Q: The target is a bacterial trigger factor C-terminal domain-containing protein, with this sequence: MLQEIVIKANAEESIKPLVEAAIRNQLKTLQHGITRTKERIAEFEKRAGVSSQEFVESLKAGTIEETLETIDWNMELAALKLLEGQYHSLSEARID

The starting nanobody is: EVQLVESGGGLVQAGGSLRLSCVASGITVSKSILAWYRQPPGNERDWVATIRPAGTSYADSVKGRFTVSRDNAKNTLYLQMNSLEPEDTATYYCWDFGRQIWGQGTLVTVSS

The two are predicted to dock like this:
């Protein structure tokens, strides 16, 4: 779905390069969050000896009990999905 | 009360076999990610094997020699250890991923 935003400012200097820099900085922040979240997920996978794919399938099927540790793992997976979606959406932005 | 209690350790000659048990209370073995770890004297705990509803996994050093299994009716986890080597000497622990708890351990000594 295409979205358009218009930013207007009364300024002597062009704001386009400032907006472009802000977007680049936010993309860097999102990337750092994605990297850190992936590291936390890898730690869960290593401790459990189970891939996140198998883990999620087992949770949905009810074959693994919910505990504080399994809830925390699932929350990190949800966070990763959110961050990746935000990164993708912002990275498609074009400034004209 | 939630606990894990290991048993079945002892002295065995190289090439021998031993079966360890881990009886669980307050944990449903059939719905849990459970593992065996071992701690050789003076060393850190090393992962040995994991069992979960979808299957099992083993450390390379024990593949083909050790088998993890469970008896859901007895709520018990097992480790069958065959072709034992002196390097297998360690205190063996069972562990529950979901609650991050350990059993007390059972000592296995393999003599040459």
């Amino acid at each position: 779905m295409l979205q358009e935003i218009v930013i207007k400012a009364n300024a002597e200097e062009s704001i386009k390069p400032l907006v472009e820099a802000a977007i680049r900085n936010q993309l860097k922040t999102l990337q750092h969050g994605i990297t850190r979240t992936k590291e936390r997920i890898a730690e869960f996978e290593k401790r459990a000896g189970v891939s996140s794919q198998e883990f999620v399938e087992s949770l949905k099927a009810g074959t693994i009990e919910e505990t504080l540790e399994t809830i925390d793992w699932n929350m990190e997976l949800a966070a990763l999905k959110l961050l990746e979606g935000q990164y993708h959406s912002l990275s498609e932005a074009r400034i004209d | 009360e939630v606990q894990l209690v290991e048993s079945g350790g002892g002295l065995v000659q190289a090439g021998g076999s031993l079966r360890l048990s881990c009886v669980a209370s307050g944990i449903t073995v059939s719905k849990s990610i459970l593992a065996w770890y071992r701690q050789p004297p003076g060393n850190e705990r090393d992962w040995v094997a994991t069992i979960r509803p979808a299957g099992t996994s083993y450390a390379d050093s024990v593949k083909g020699r050790f088998t993890v299994s469970r008896d859901n009716a007895k709520n018990t986890l097992y480790l069958q250890m065959n072709s034992l080597e002196p390097e297998d000497t360690a205190t063996y622990y069972c562990w529950d991923f979901g609650r991050q708890i350990w059993g007390q351990g059972t000592l296995v000594t393999v003599s040459s």

Where do they meet?

A: Structures and binding effects here all come from computed models, not measurements. Numbering is sequential along each chain, with no antibody scheme. The site spans helices and loops from target F44 to W73. The binder's CDR1 lies along target T63 to E65, its CDR2 reaches target V50 and E54, and its CDR3 sits by target R47 and E69. This design is the first template.

Q: What does P53R/F97K do?

A: The mutant is predicted to bind far more weakly. In the template, CDR2's P53 rests on target T63 and I64, and CDR3's F97 nestles among target F44, R47, A48, E69, T70 and W73. The mutant has no reliable pose. Charges probably suit these largely nonpolar contacts poorly, though neither replacement is isolated.

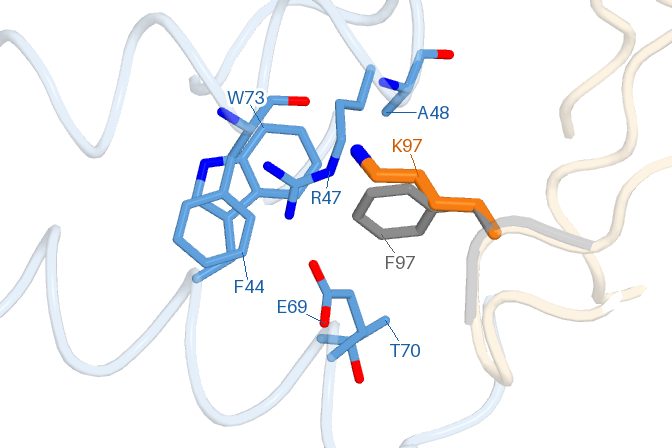
F97K laid onto the template's pose, with the old side chain gray, the new one orange and target residues, including F44 and W73, blue. These views use one predicted model apiece and draw its polar contacts as dashes; only those that persist from model to model count as bonds in the text.

Q: And S32A, in CDR1?

A: It is expected to hurt. Binder S32 only grazes target E65, and alanine makes no lasting contact. So faint a contact hardly explains the loss; the hydroxyl may help shape the loop.

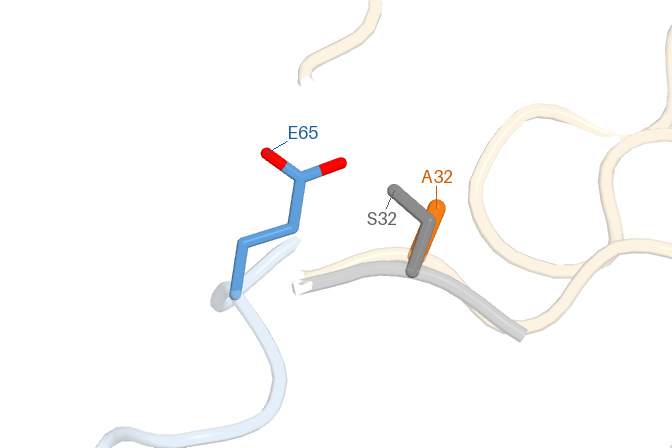
S32A beside target E65.

Q: How about T28N/R52K?

A: Predicted binding is essentially unchanged. In CDR2, lysine keeps arginine's packing on target V50 and its salt bridge to target E54, as a similar positive side chain might. CDR1's position 28 still just brushes target E65. Binder K31 gains a hydrogen bond to the target's G62 backbone, while binder A54 leaves target E54. The template stays.

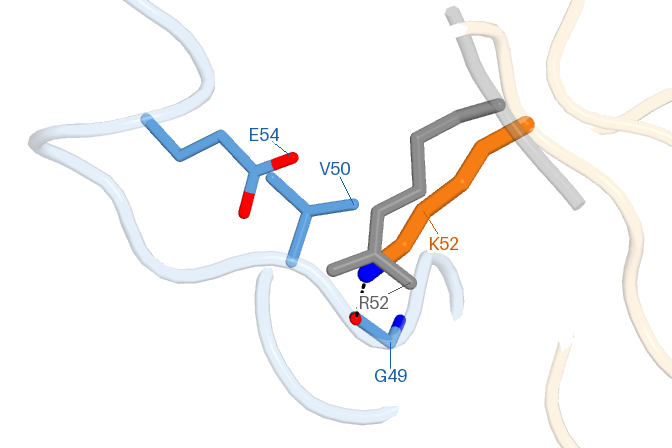
R52K with target G49, V50 and E54.

Q: What happens with F97M/G98D in CDR3?

A: The predicted effect is strongly negative, and no pose is dependable. Methionine removes the ring beside target F44 and W73. Aspartate replaces a glycine whose backbone hydrogen-bonds to target T67, and brings negative charge near target E65 and E69. Either could be responsible.

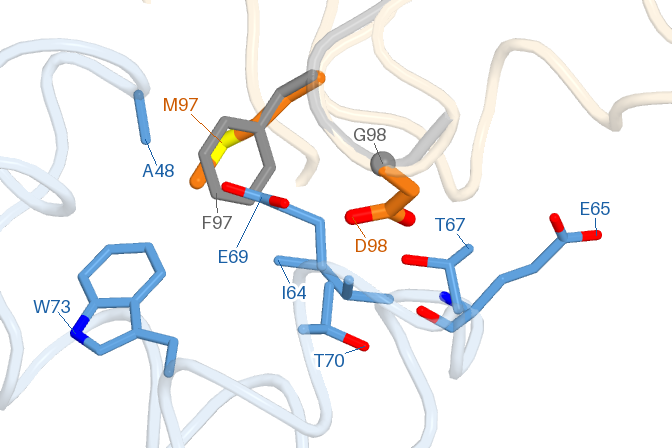
F97M/G98D laid onto the template's pose, near target E65, T67, E69 and W73.

Q: What of T28H/A54Y?

A: This is expected to be a much weaker binder. Binder T28 hardly meets target E65, whereas A54, in CDR2, lies against target E54. Tyrosine might crowd that helix, but without a trustworthy pose the cause is uncertain.

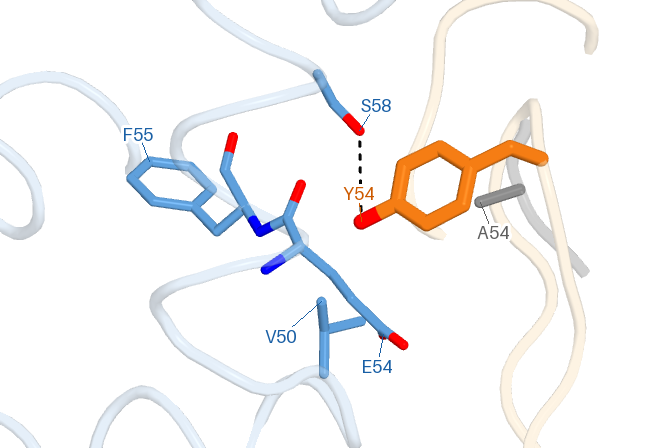
A54Y near target V50, E54, F55 and S58.

Q: And A54V?

A: It makes little predicted difference, so the template stands. Valine holds no steady target contact, and binder R52 trades its salt bridge with target E54 for a hydrogen bond to the target's G49 backbone. That salt bridge appears replaceable.

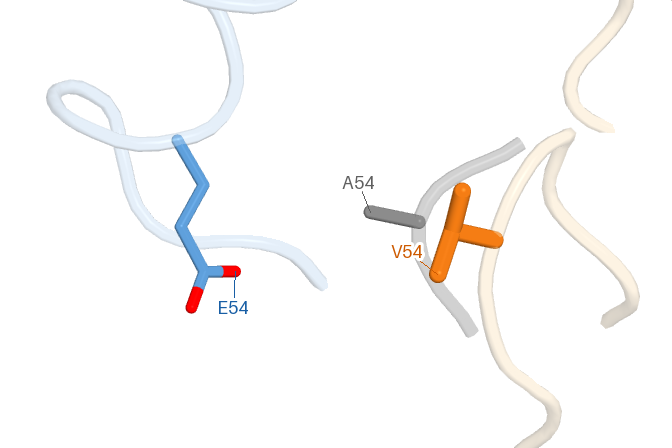
A54V with target E54.

Q: What does K31R/A54P/G98S give?

A: Predicted binding stays about level. In CDR1, R31 keeps lysine's backbone hydrogen bond with target E65, and swaps its packing for hydrogen bonds to the target's G62 and I64 backbone. Binder position 54 shifts from target E54 to S58, and binder S98 hydrogen-bonds to and rests on target T67. Elsewhere, the framework gains contacts while binder I33 and F97 lose some. None of these replacements is kept.

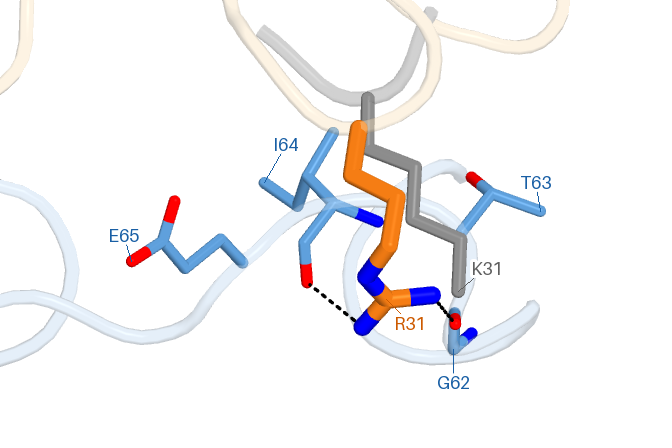
K31R alongside target G62, T63, I64 and E65.

Q: How does R52N/A54V fare?

A: It is predicted to bind more tightly and becomes the template. Binder N52 gives up arginine's contacts with target V50 and E54, and its short amide hydrogen-bonds to the target's A48 backbone. Binder V54 now covers target V50, a good nonpolar match. Since A54V alone is neutral, the gain seems to need R52N, perhaps partly because it makes room for valine.

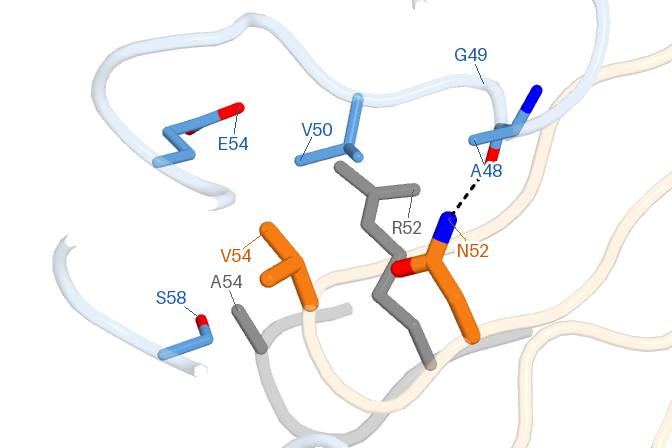
R52N/A54V near target A48, V50 and E54.

Q: What about V54T/F97L?

A: The pair is expected to hurt badly, and the model finds no convincing pose. Threonine puts a hydroxyl where valine meets target V50, and leucine lacks the flat ring that fits by target F44 and W73. Both plausibly weaken nonpolar packing; their shares are unknown.

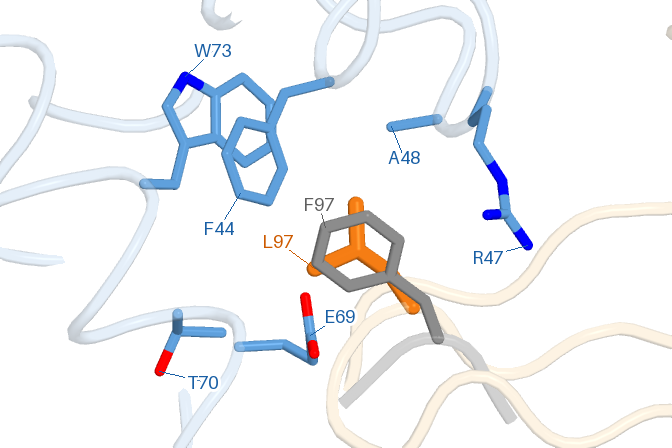
F97L among target F44, R47, A48, E69, T70 and W73.

Q: And K31N/T50I/F97K?

A: Much weaker binding is predicted, with no reliable pose. In the template, binder K31 lies on target T63 and E65, and CDR2's T50 skims target R47 and A48. Lysine in the F97 pocket is a likely culprit, given the earlier F97K mutant, but it is again accompanied by other replacements.

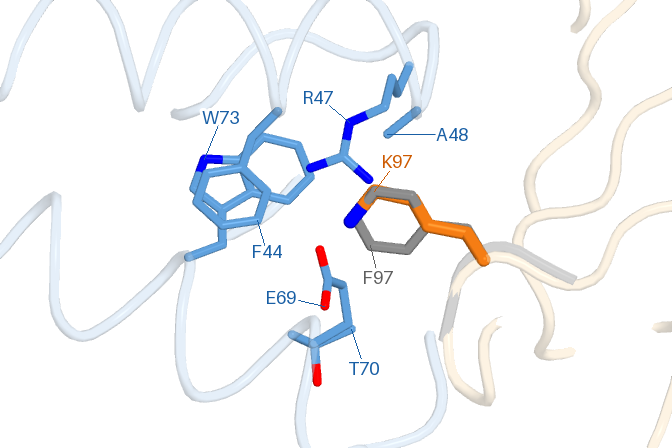
F97K laid onto the template's pose, with target F44, A48, T70 and W73.

Q: What does S57K do in CDR2?

A: The predicted effect is positive, and this is the new template. Serine scarcely reaches target G49, while lysine packs against it, and binder V54 adds contact with target E54. Lysine forms no salt bridge, so its reach may matter more than its charge.

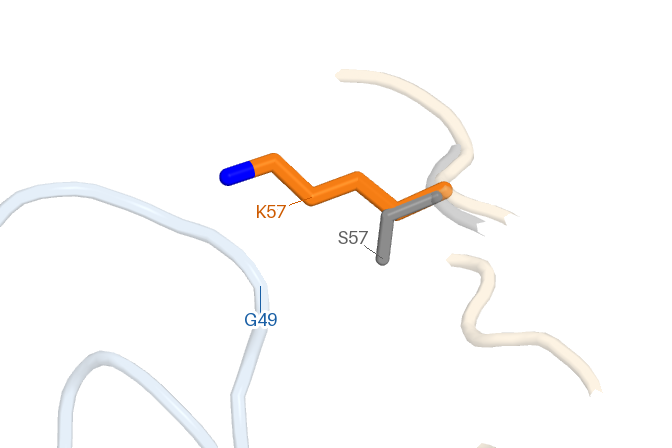
S57K next to target G49.

Q: How about T28V/P53V/G98T?

A: It is expected to be a far weaker binder, and its placement is uncertain. Binder T28 is peripheral, but P53 sits on target T63 and I64, and G98 makes backbone hydrogen bonds to target T67 and E69. Branched side chains at these latter positions could distort their loops, though neither can be singled out.

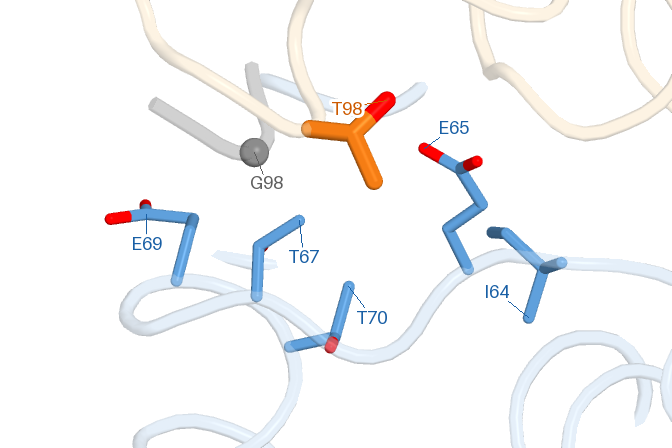
G98T near target E65, T67 and E69.

Q: And S30Q, in CDR1?

A: No real change is predicted. Serine and glutamine both merely brush target T63, which suggests an edge position. Serine stays.

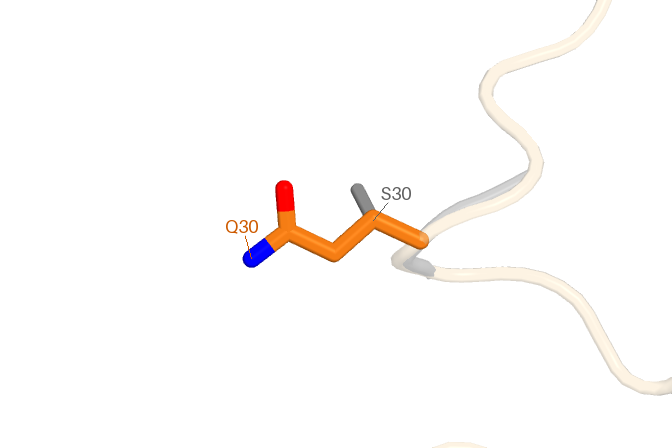
S30Q, with no target residue close enough to draw.

Q: What happens with N52W/V54L/K57N?

A: This mutant is predicted to bind more tightly and takes over as template. Binder W52 drops the bond to the target's A48 backbone, but spreads its ring over target V50 and E54 and hydrogen-bonds to target S58. Binder L54 moves from target V50 and E54 to E57 and S58, and binder N57 replaces packing with a hydrogen bond to the target's G49 backbone.

Framework residues join in: binder Y37 bonds to the target's R47 backbone, and binder W47 rests on target G49. Binder I33 moves from target A48 to F55, while binder K31 and F97 lose target T63 and R47, respectively. Broader coverage by CDR2 may explain the gain, which belongs to the set as a whole.

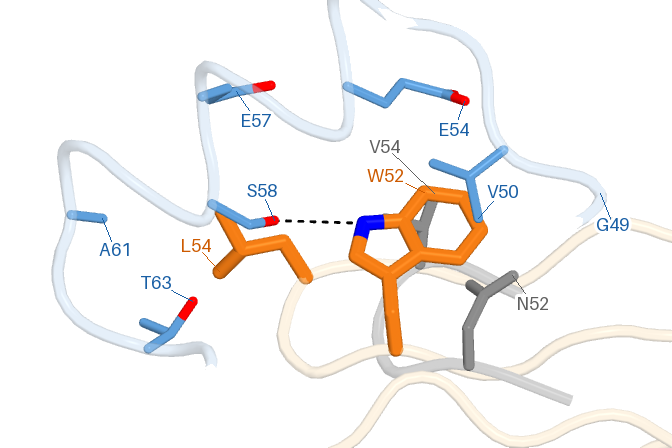
N52W/V54L against target V50, E54, E57 and S58.

Q: What of K31R/F97T/R99S?

A: The combination is expected to hurt. Binder R31 adds a salt bridge to target E65 and a hydrogen bond to the target's G62 backbone. In CDR3, however, S99 loses arginine's salt bridge to target E65, T97 is too small to do more than graze target A48 and E69, and G98 lets go of target T67. Those losses apparently dominate.

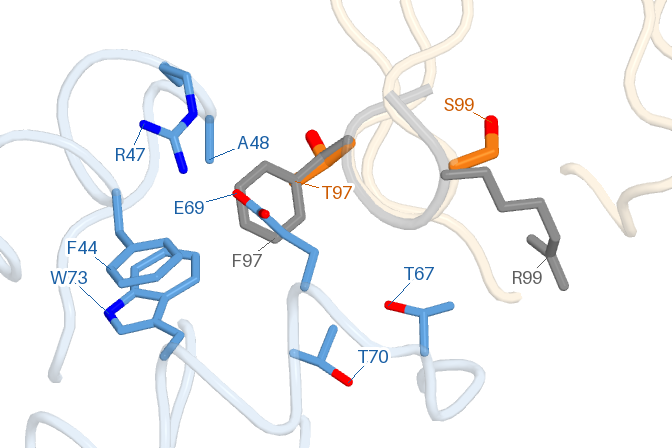
F97T/R99S near target F44, T67, E69 and W73.

Q: And G98R/R99K/Q100Y, all in CDR3?

A: The predicted effect is strongly negative. Binder R98 takes over the salt bridge to target E65 and leans on target T67, but glycine's backbone bond to that residue is gone. Binder K99 has no stable partner, Y100 turns from target E69 to pack on and hydrogen-bond with target R47, and binder T50 loses its packing on target A48. The new contacts look reasonable, so the size of the drop is hard to explain.

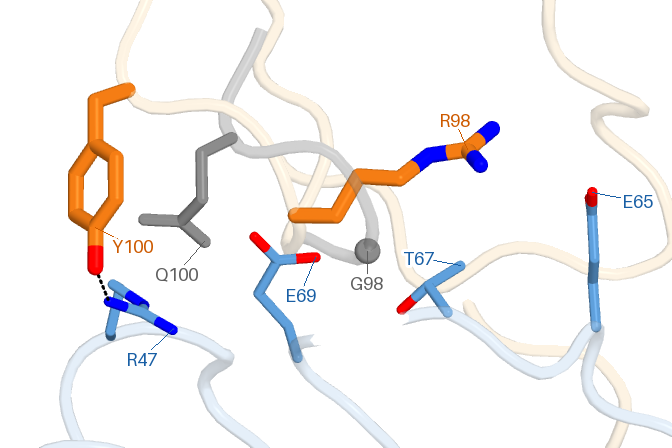
G98R/Q100Y with target R47, E65, T67 and E69.

Q: What does T50N do?

A: Weaker binding is predicted. Binder T50 now hydrogen-bonds to the target's A48 backbone and packs on target A48 and G49. Asparagine bonds to both backbones but loses the packing. Binder K31 and I33 regain earlier contacts, while the framework contacts and that with target F55 vanish. Threonine's compact shape may seat the binder better than extra hydrogen bonding does.

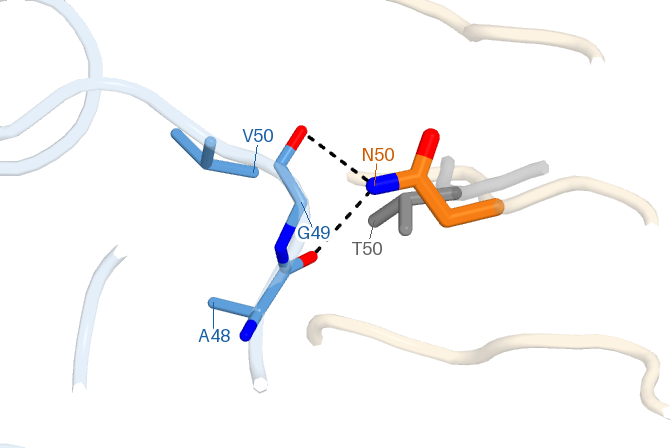
T50N beside target A48, G49 and V50.

Q: And P53V?

A: It is expected to hurt. Proline touches target T63 and I64, whereas valine keeps only T63, and new packing of binder R99 on target T67 does not compensate. Proline's rigid ring probably helps hold CDR2 against this loop.

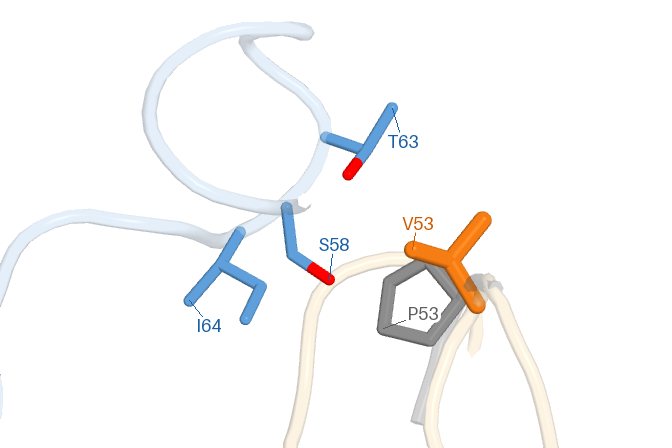
P53V with target S58, T63 and I64.

Q: Which design comes out best overall?

A: The template carrying R52W/A54L/S57N relative to the start. It is predicted to bind far more tightly than the starting nanobody, with a confidently modelled interface.

Its sequence is: EVQLVESGGGLVQAGGSLRLSCVASGITVSKSILAWYRQPPGNERDWVATIWPLGTNYADSVKGRFTVSRDNAKNTLYLQMNSLEPEDTATYYCWDFGRQIWGQGTLVTVSS

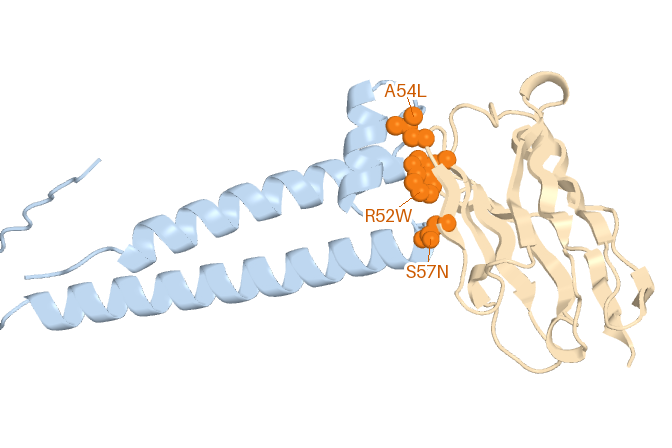
The final complex, target pale blue and binder pale orange, with side chains that differ from the start as orange spheres.

Q: What does this target want from a binder?

A: The predictions favor an aromatic ring at binder position 97, in the pocket by target F44 and W73. Every mutant lacking it fares worse, although each carries other replacements too. Beside it, they favor a small residue at 98 that bonds to target T67, and retaining R99 opposite target E65.

In CDR2, they favor threonine at 50 against target A48 and G49, proline at 53 on target T63 and I64, and W52, L54 and N57 together, covering the target's helix at E54 to S58 and bonding to its G49 backbone. In CDR1, they favor keeping S32, with lysine or arginine at 31 making a backbone bond to target E65.

They argue against trading close packing for charge or hydrogen bonds at binder positions 50, 53 and 97, and, less certainly, against bulky, branched or acidic residues at 98.